Fitting a minibinder to a Deinococcus transcriptional regulator

A surface that mixes small nonpolar side chains, exposed backbone and charged groups poses a chemical problem: a binder must cover the greasy parts without stripping polar groups of water and leaving them unpartnered. The target here, a DNA-binding XRE family transcriptional regulator from Deinococcus, offers such a surface to a helical minibinder of 63 residues. All complexes are models, and every binding outcome is a prediction drawn from them, not a measurement.

Target sequence: MDNHIRRLRTARQWTQADLAAELDVSRQTVNALETGKYDPSLPLAFRIARLFGRTIEEIFTDPDRPRESTAPAPPVKEPGYDHQTRVATALNELDILRELGEQGWELSGVELGELSFRRAASLPDAPPRWLYQRLSGALSVGQRNELLQQGWTPVDGSPGAVHYFKRPLP

Starting binder: MSFDTKKEKKIKRELRRIAKYLLEKLIEKNPFAKELSKYFTDDMSVKRLIRGVLYLIGFLIEQ

Predicted structure:
Amino acid sequence: MDNHIRRLRTARQWTQADLAAELDVSRQTVNALETGKYDPSLPLAFRIARLFGRTIEEIFTDPDRPRESTAPAPPVKEPGYDHQTRVATALNELDILRELGEQGWELSGVELGELSFRRAASLPDAPPRWLYQRLSGALSVGQRNELLQQGWTPVDGSPGAVHYFKRPLP
Amino acid sequence: MSFDTKKEKKIKRELRRIAKYLLEKLIEKNPFAKELSKYFTDDMSVKRLIRGVLYLIGFLIEQ
Repeated sequence: MDNHIRRLRTARQWTQADLAAELDVSRQTVNALETGKYDPSLPLAFRIARLFGRTIEEIFTDPDRPRESTAPAPPVKEPGYDHQTRVATALNELDILRELGEQGWELSGVELGELSFRRAASLPDAPPRWLYQRLSGALSVGQRNELLQQGWTPVDGSPGAVHYFKRPLP
Repeated sequence: MSFDTKKEKKIKRELRRIAKYLLEKLIEKNPFAKELSKYFTDDMSVKRLIRGVLYLIGFLIEQ
């Protein structure tokens, strides 16, 4: 994939080792990025973009793409979701869930304290809020069914002994 | 393999050893840590292993 990483690095007078340290990757990874032999993950691409103060498209732009084609069209407003990820421990996880739920963030996945959220990009004046429960230990079929009947939805990706449930509030 | 890569492998090996030791101590004291230990594989990155151990330590402290 064509990119401008080598140019941006050398403009800052960084070695490949300096860039590797900034990105928390190996020098071999930086070399592979610069030669186009390695396609970064989306999280790494965002870190590269933030590091250089550029958009992903500015760094990974196809040279055949017209630099200026026409006057910019007005932005097309597409409905969709914003996403964010938070890293939590058992000490602060419930506070994070409560805070983000009150702001309309829906928990979409959990993995070892990594909480993945989504929220509608165009929020109404009174966005829906989300309530959360975290249950520890074995969860019987009866307990699970009672939560489902009360309107709780399980969140995928939970570790086996920690269970997460979400419920919208009007 | 460069000298820096050898040192990095050494550090990762020591961090993995420490994290596994802490996990064993958590399992001795918490039955829920035993269930969660099924998600800690030998090929898991040391960073992810440490994150999981730290999550479990906080879980034991939360009352």

At the start, the binder's second helix lies against the target's Pro159, Gly160 and Ala161. Its third helix sets Tyr55 by the target's Thr89, Ala90 and Glu93, and forms salt bridges to the target's Glu111, Glu114 and Arg134. Each mutant carries substitutions in the template, meaning the best binder so far.

Problem 1. True or false: with D4E+E62M, the binder is predicted to bind less well than the template.

Solution. False; predicted binding is about equal, and the template stays. In the third helix, Glu62 gives up its salt bridge to the target's Arg134, while Met62 rests against the target's Ala90 and Leu91 as the binder repositions. Nonpolar contact may offset the lost charge pair. Loop position 4 makes no lasting contact either way.

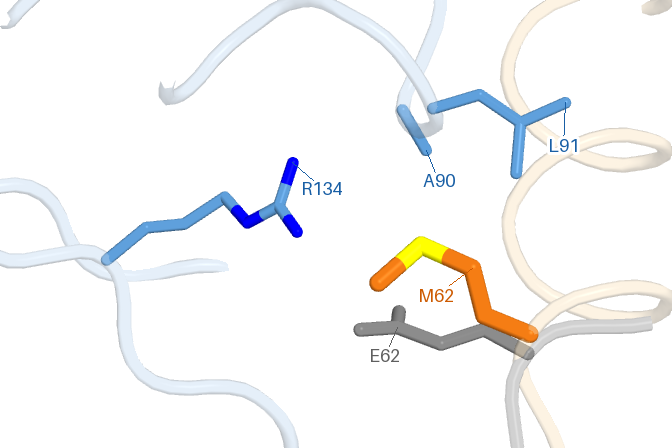
E62M near the target's Ala90, Leu91 and Arg134, with the old binder overlaid on the new pose, the old side chain gray, the new one orange and target residues blue. Each close-up shows one of several predicted models, with close polar atoms joined by dashes; some don't hold up in repeat predictions, and the text doesn't count them.

Problem 2. Is L36M+F59K+E62L predicted to be harmful or helpful?

Solution. Harmful, apparently, and it is dropped. The mutant cannot be placed reliably, so only the old contacts are known: Leu36 with the target's Ala161, Phe59 with its Ala90, and Glu62 with its Arg134. A lysine beside nonpolar Ala90 may be costly, but no substitution is tested alone.

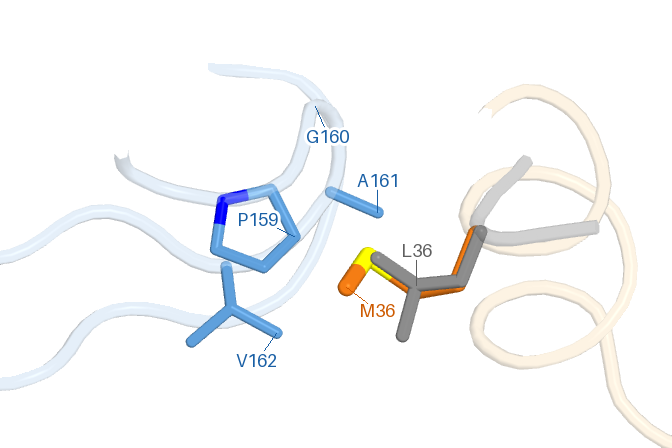
L36M overlaid on the template's pose, near the target's Pro159, Gly160, Ala161 and Val162.

Problem 3. What is the expected affinity change for Y39N+Y55W?

Solution. An increase is predicted, and this mutant becomes the template. The binder settles differently. Trp55 keeps tyrosine's contacts with the target's Thr89, Ala90 and Gly113 and its hydrogen bond to Glu93, loses the bond to Tyr164, and additionally reaches Leu112, Arg134 and Val162. The broader indole plausibly fills this site better while still donating a hydrogen bond. In the second helix, Asn39 preserves the bond to the target's Gly160 backbone.

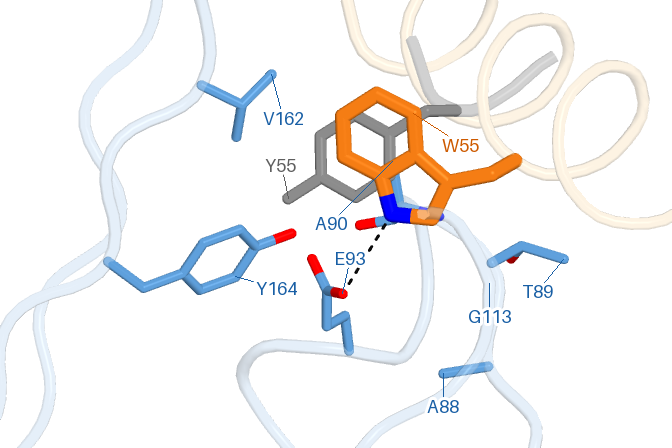
Y55W among target residues including Thr89, Ala90, Glu93, Val162 and Tyr164.

Problem 4. Does D42E+F59I leave predicted binding better or worse than the template's?

Solution. Worse, so the template stays. Loop residue 42 loses its backbone hydrogen bond to the target's Thr29. Ile59 still meets the target's Ala90 but exchanges Ser136 for Arg134. Meanwhile the binder's Trp55 loses packing with the target's Thr89 and Glu93, despite gaining contacts with Pro159 and Tyr164. The branched isoleucine may unsettle the neighboring tryptophan.

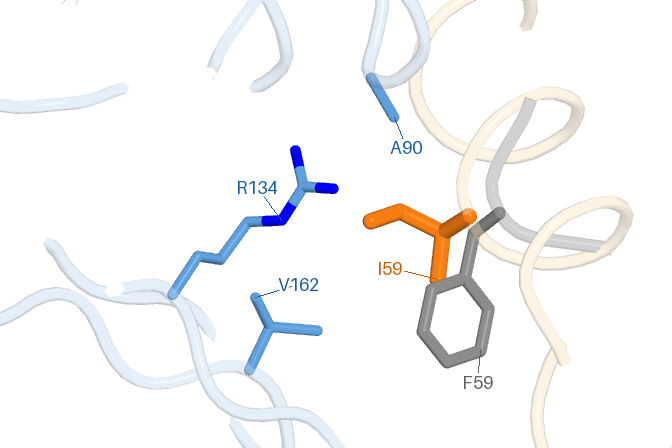
F59I near the target's Ala90, Arg134 and Val162, with the old binder overlaid on the new pose.

Problem 5. Is R48Q+F59Y+E62R expected to be deleterious to binding?

Solution. Yes, deleterious in the prediction, and it is discarded. No dependable complex emerges. In the template, Arg48 pairs with the target's Glu111 and Glu114, which neutral glutamine cannot do ionically. Arg62 would put like charge near the target's Arg134, and Tyr59 adds a hydroxyl near its Ala90. Any of these could contribute.

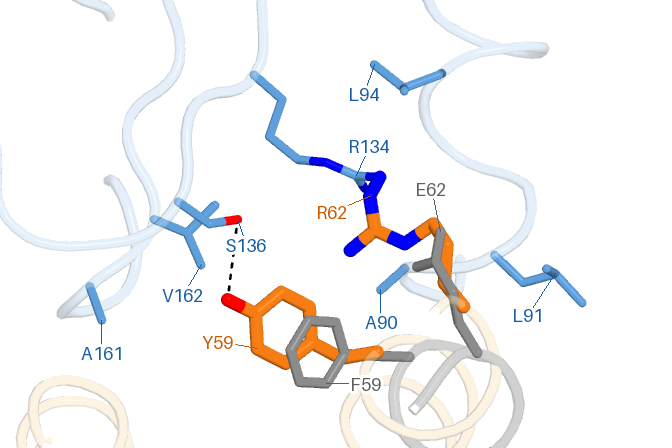
F59Y+E62R near target residues including Ala90, Leu91, Arg134 and Ser136.

Problem 6. Is L36Y+F40D a stronger predicted binder than the template?

Solution. No, it is predicted to be far weaker and is set aside. Its placement is uncertain. Leu36 had covered the target's Val162, and loop residue Phe40 its Leu112. A bulkier ring and a carboxylate probably suit this greasy patch poorly.

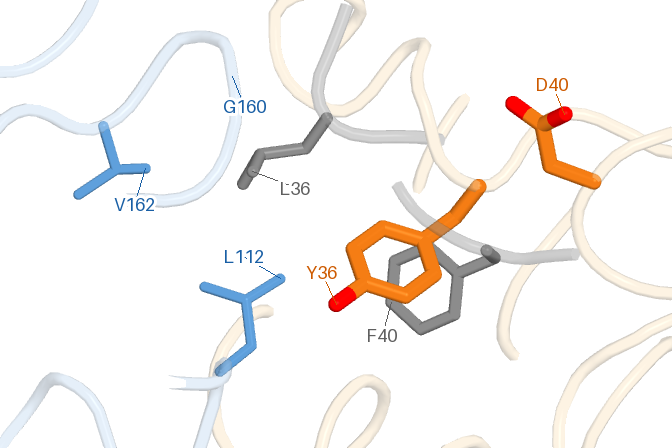
L36Y+F40D overlaid on the template's pose, near the target's Leu112, Gly160 and Val162.

Problem 7. True or false: with G58T+E62L, the modelled binder no longer binds as well as the template.

Solution. False; it is predicted to bind better and becomes the template. Gly58 only grazed the target, whereas Thr58 nestles against the target's Thr89 and Leu91 and hydrogen-bonds to the Ala90 backbone. Leu62 trades the Arg134 salt bridge for nonpolar contact with the target's Ala90 and Leu91. Together they appear to fit this loop closely, although the binder's Asn39 loses its bond to the target's Gly160.

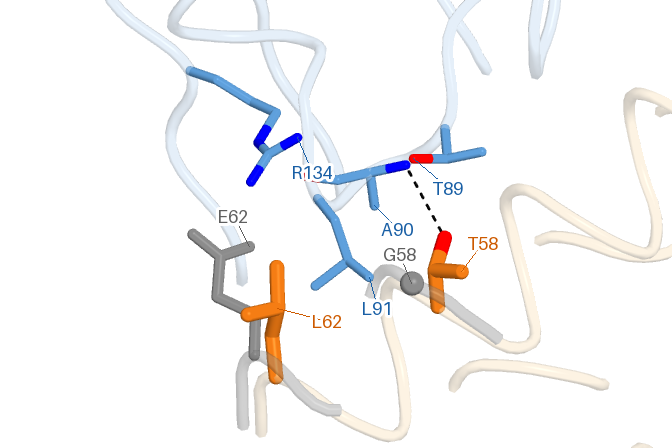
G58T+E62L beside the target's Thr89, Ala90, Leu91 and Arg134.

Problem 8. Is R13H+D42N harmful or helpful to modelled binding?

Solution. Neither, apparently; the template stands. First-helix Arg13 only brushed the target's Ala17 and Ala21, and Asp42 its Val25, Ser26 and Thr29. Neither replacement holds a contact. The binder moves and its Arg16 releases the target's Asp24, suggesting that this edge contributes little.

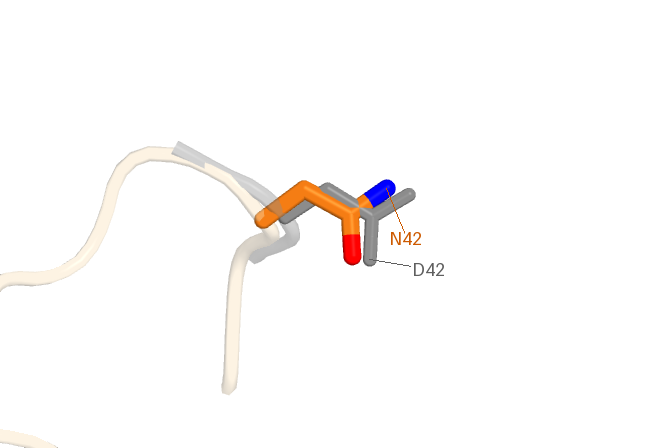
D42N with the old binder overlaid on the new pose and no target residue close enough to draw.

Problem 9. What affinity change is expected for K20R+V46I?

Solution. None to speak of is predicted, and the template stays. First-helix position 20 is free of the target with either side chain. Third-helix Val46 touched the target's Asp24 and bonded to it through the backbone; Ile46 does neither, at little apparent cost.

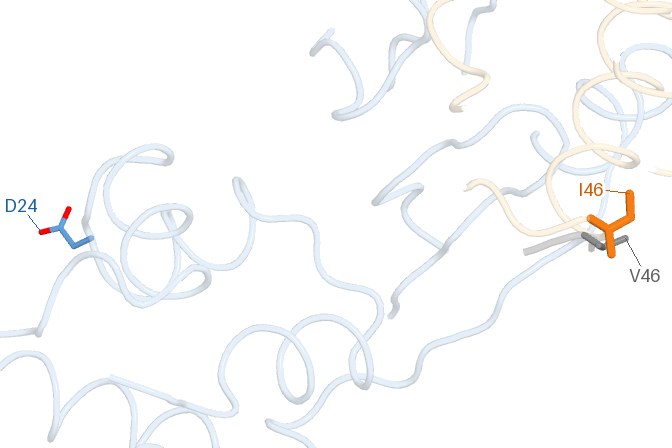
V46I beside the target's Asp24.

Problem 10. Tell me whether K9R+R16Q+L54Y leaves predicted binding better or worse.

Solution. Neither; the models look about equal, so nothing is adopted. Lys9 and Arg16 had formed salt bridges to the target's Glu22 and Asp24, and their replacements form none. Such pairs may be worth little when water competes for them. Tyr54 meets the target's Thr89 as leucine did.

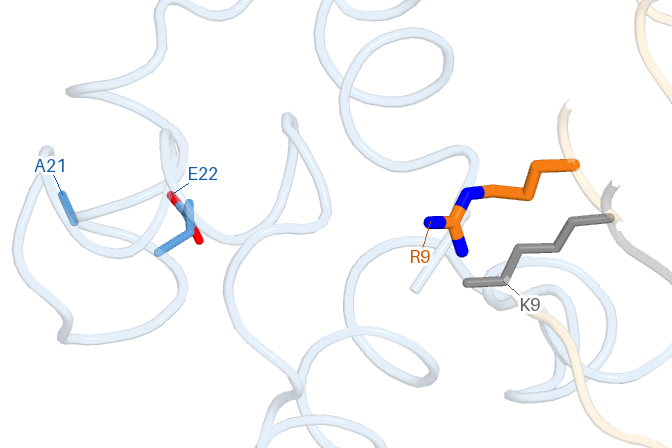
K9R near the target's Ala21 and Glu22.

Problem 11. Is D42E+V46I predicted to be deleterious?

Solution. No, it is neutral in the models, and the template remains. The binder shifts, and both positions lose their contacts around the target's Asp24 to Thr29. Since D42E is tolerated here, F59I becomes the likelier cause of the decline in Problem 4, though the templates differ.

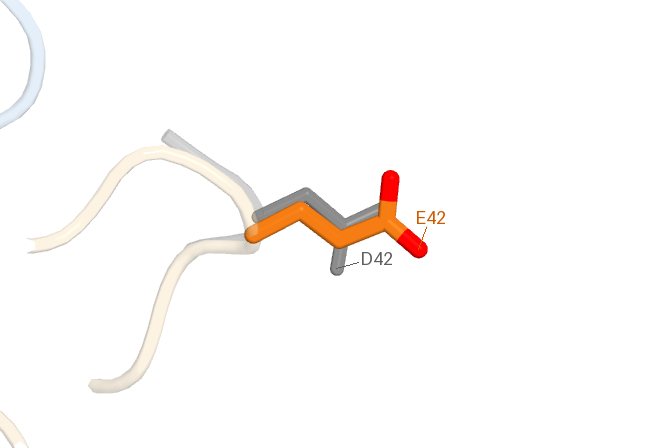
D42E with the old binder overlaid on the new pose and no target residue near enough to show.

Problem 12. Is K20E+N39Y expected to bind more strongly than the template?

Solution. No, predicted binding is equivalent, and it is not kept. Position 20 stays clear of the target despite the charge reversal. Tyr39 keeps asparagine's contact with the target's Pro159 and restores the bond to the Gly160 backbone. That this reversal matters so little points to Trp55 as the main gain in Problem 3.

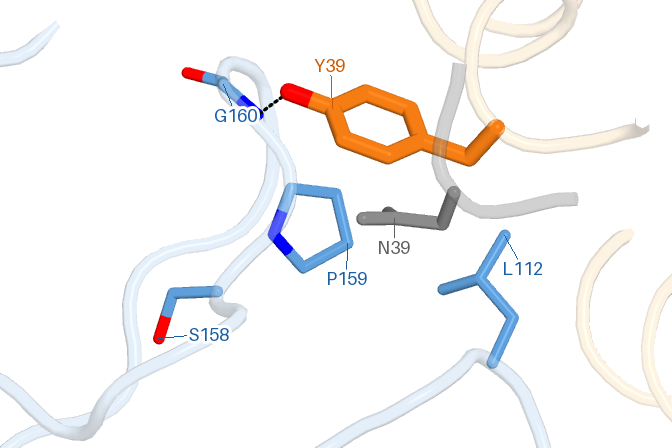
N39Y near the target's Leu112, Ser158, Pro159 and Gly160.

Problem 13. True or false: K9R+I50V+F59A weakens predicted binding.

Solution. False; predicted binding improves, making this the template. Arg9 lacks lysine's contacts with the target's Ala21 and Glu22 in this model, and position 50 has no lasting contact before or after. Ala59 merely skims the target's Ala90, where phenylalanine met both Ala90 and Ser136. Yet the binder's Trp55 gains contact with the target's Arg134, and its Asn39 with Leu112 and Gly160. Less bulk at 59 may let the binder seat more closely, though that substitution is not isolated.

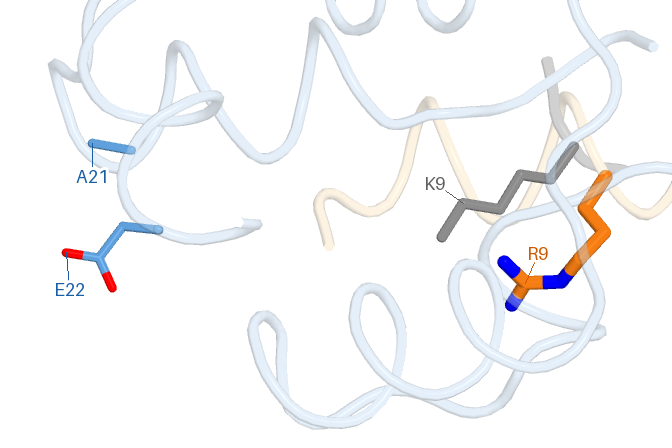
K9R beside the target's Ala21 and Glu22.

Problem 14. Do the models find R51W+T58L harmful or helpful?

Solution. Very harmful, apparently, and it is rejected. The models find no trustworthy arrangement. Tryptophan cannot reproduce Arg51's salt bridge to the target's Glu114, and leucine is larger than Thr58 and lacks a hydroxyl to offer the target's Ala90 backbone. Either loss could matter.

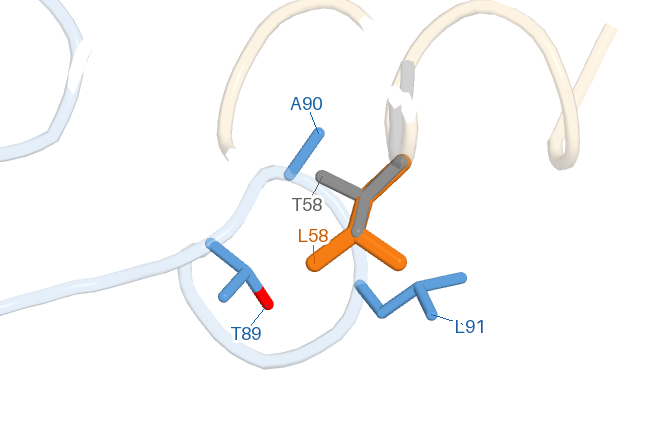
T58L overlaid on the template's pose, by the target's Thr89, Ala90 and Leu91.

Problem 15. What is the expected affinity change for I27V+F32L+L56I+L60V?

Solution. A predicted increase, so this is the new template. Ile56 meets the target's Leu112, which Leu56 did not, while the binder's Asn39 lets go of it. Second-helix Leu32 sits more lightly by the target's Ser136 than phenylalanine did. Positions 27 and 60 remain off the interface. Better cover of Leu112 is a plausible reason, but these small contact changes do not settle it.

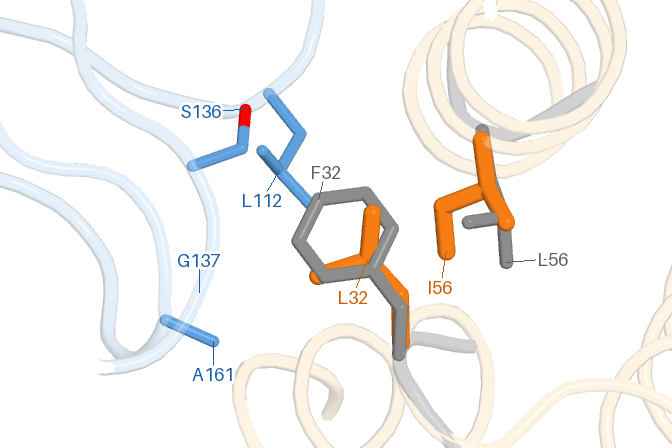
F32L+L56I near the target's Leu112, Ser136, Gly137 and Ala161, with the old binder overlaid on the new pose.

Problem 16. Is predicted binding better or worse with R9E+R51Y+A59P?

Solution. Far worse, and the template stays. Tyr51 lies along the target's Val87, Gly113 and Glu114 but forfeits the salt bridge, and Lys47 of the shifted binder pairing with Glu114 brings no rescue. Glu9 loses the bridge that Arg9 makes in this template to the target's Glu22. Pro59 contacts the target's Ala90 but may distort the third helix.

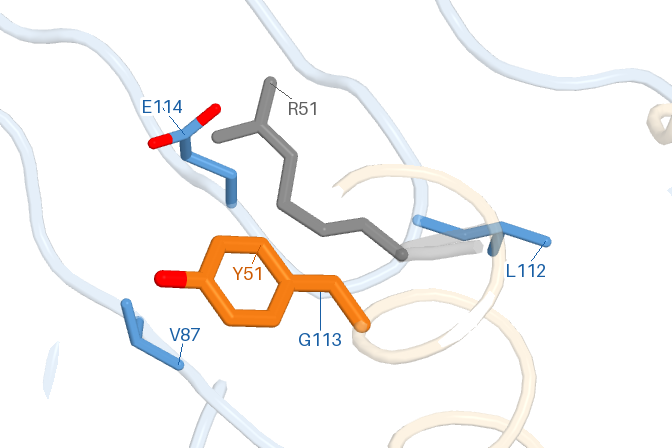
R51Y near the target's Val87, Leu112, Gly113 and Glu114.

Problem 17. Is L36H+D42Y+K47I+G52A deleterious to computed binding?

Solution. Yes, severely so in the prediction, and it is dropped. His36 hydrogen-bonds to the target's Ala161 backbone but loses leucine's contact with Leu112, which Ala52 now presses against. Tyr42 adds contacts with the target's Thr29, Ala32 and Tyr38, while Ile47 loses a faint one with Asp24. The binder's Asn39 leaves the target's Pro159 and Gly160. Polarity or crowding near Leu112 may outweigh the new contacts.

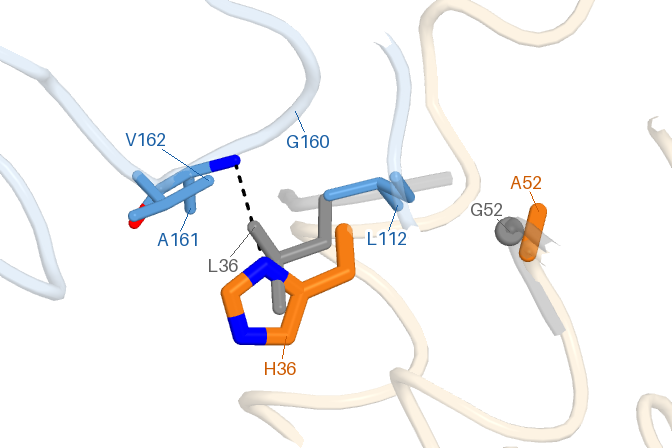
L36H+G52A near the target's Leu112, Gly160, Ala161 and Val162.

Problem 18. Is D4R+E35L+R48F+R51A a stronger predicted binder than the template?

Solution. No, it is predicted to be much weaker and is not adopted. No convincing complex forms. Asp4 had no lasting contact and Glu35 only grazed the target's Ala161, so the likelier cause is removing the arginines that pair with the target's Glu111 and Glu114.

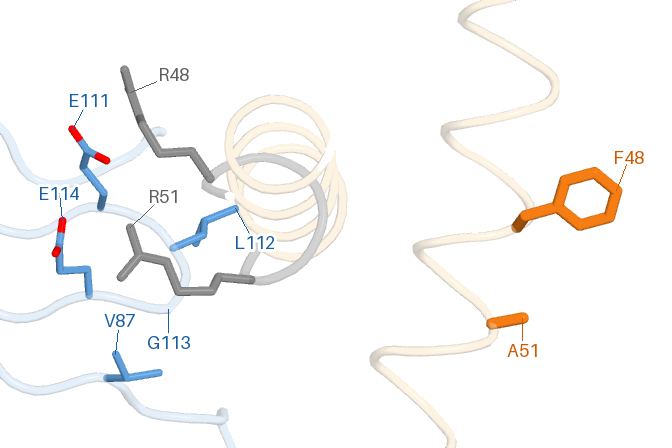
R48F+R51A overlaid on the template's pose, near target residues including Val87, Glu111 and Glu114.

Problem 19. True or false: with L32T+D43T+R48W, predicted binding falls below the template's.

Solution. True, it is predicted to bind far less well, and the template stays. Loop residue Asp43 had hydrogen-bonded to the target's Tyr38, Ser41 and Arg47; Thr43 just brushes Arg47. Trp48 touches the target's Glu111 without a salt bridge, and Thr32 loses leucine's light contacts around its Ser136. The lost polar pairings probably share the blame.

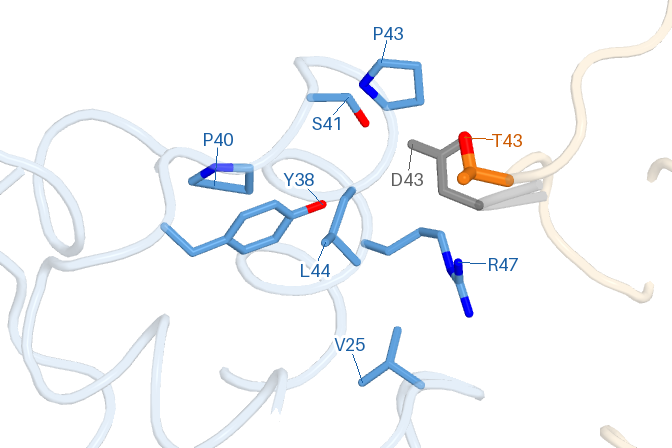
D43T among target residues including Tyr38, Ser41, Leu44 and Arg47.

The best design is the mutant from Problem 15, predicted to bind far better than the starting binder, with a confidently modelled interface. It carries K9R+I27V+F32L+Y39N+I50V+Y55W+L56I+G58T+F59A+L60V+E62L.

Final binder: MSFDTKKERKIKRELRRIAKYLLEKLVEKNPLAKELSKNFTDDMSVKRLVRGVLWIITAVILQ

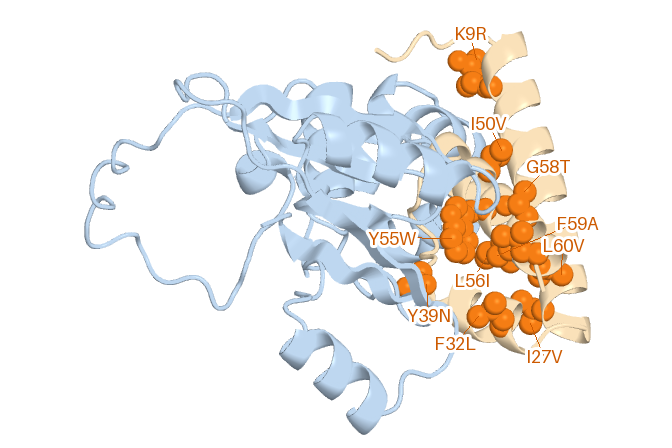
The whole final complex, with the target pale blue, the binder pale orange and side chains that differ from the start as orange spheres.

The predictions favor an interface centered on the binder's third helix. Position 55 suits a broad aromatic that can donate a hydrogen bond to the target's Glu93. The target's loop from Thr89 to Leu91 is best met by a small hydroxyl-bearing residue at 58 and a nonpolar one at 62, with little bulk at 59. The binder's Leu36, Phe40 and Ile56 cover the target's Leu112, while its Arg48 and Arg51 answer the target's Glu111 and Glu114. Binder Asp43 appears worth keeping for its hydrogen bonds, whereas positions 20, 39, 42 and 46 and the first helix's salt bridges look more forgiving.

The models argue against removing either third-helix arginine, putting polar or bulky groups into the Leu112 patch, and placing lysine, proline or other larger residues at binder position 59. Because the substitutions come in groups, these preferences remain inferences.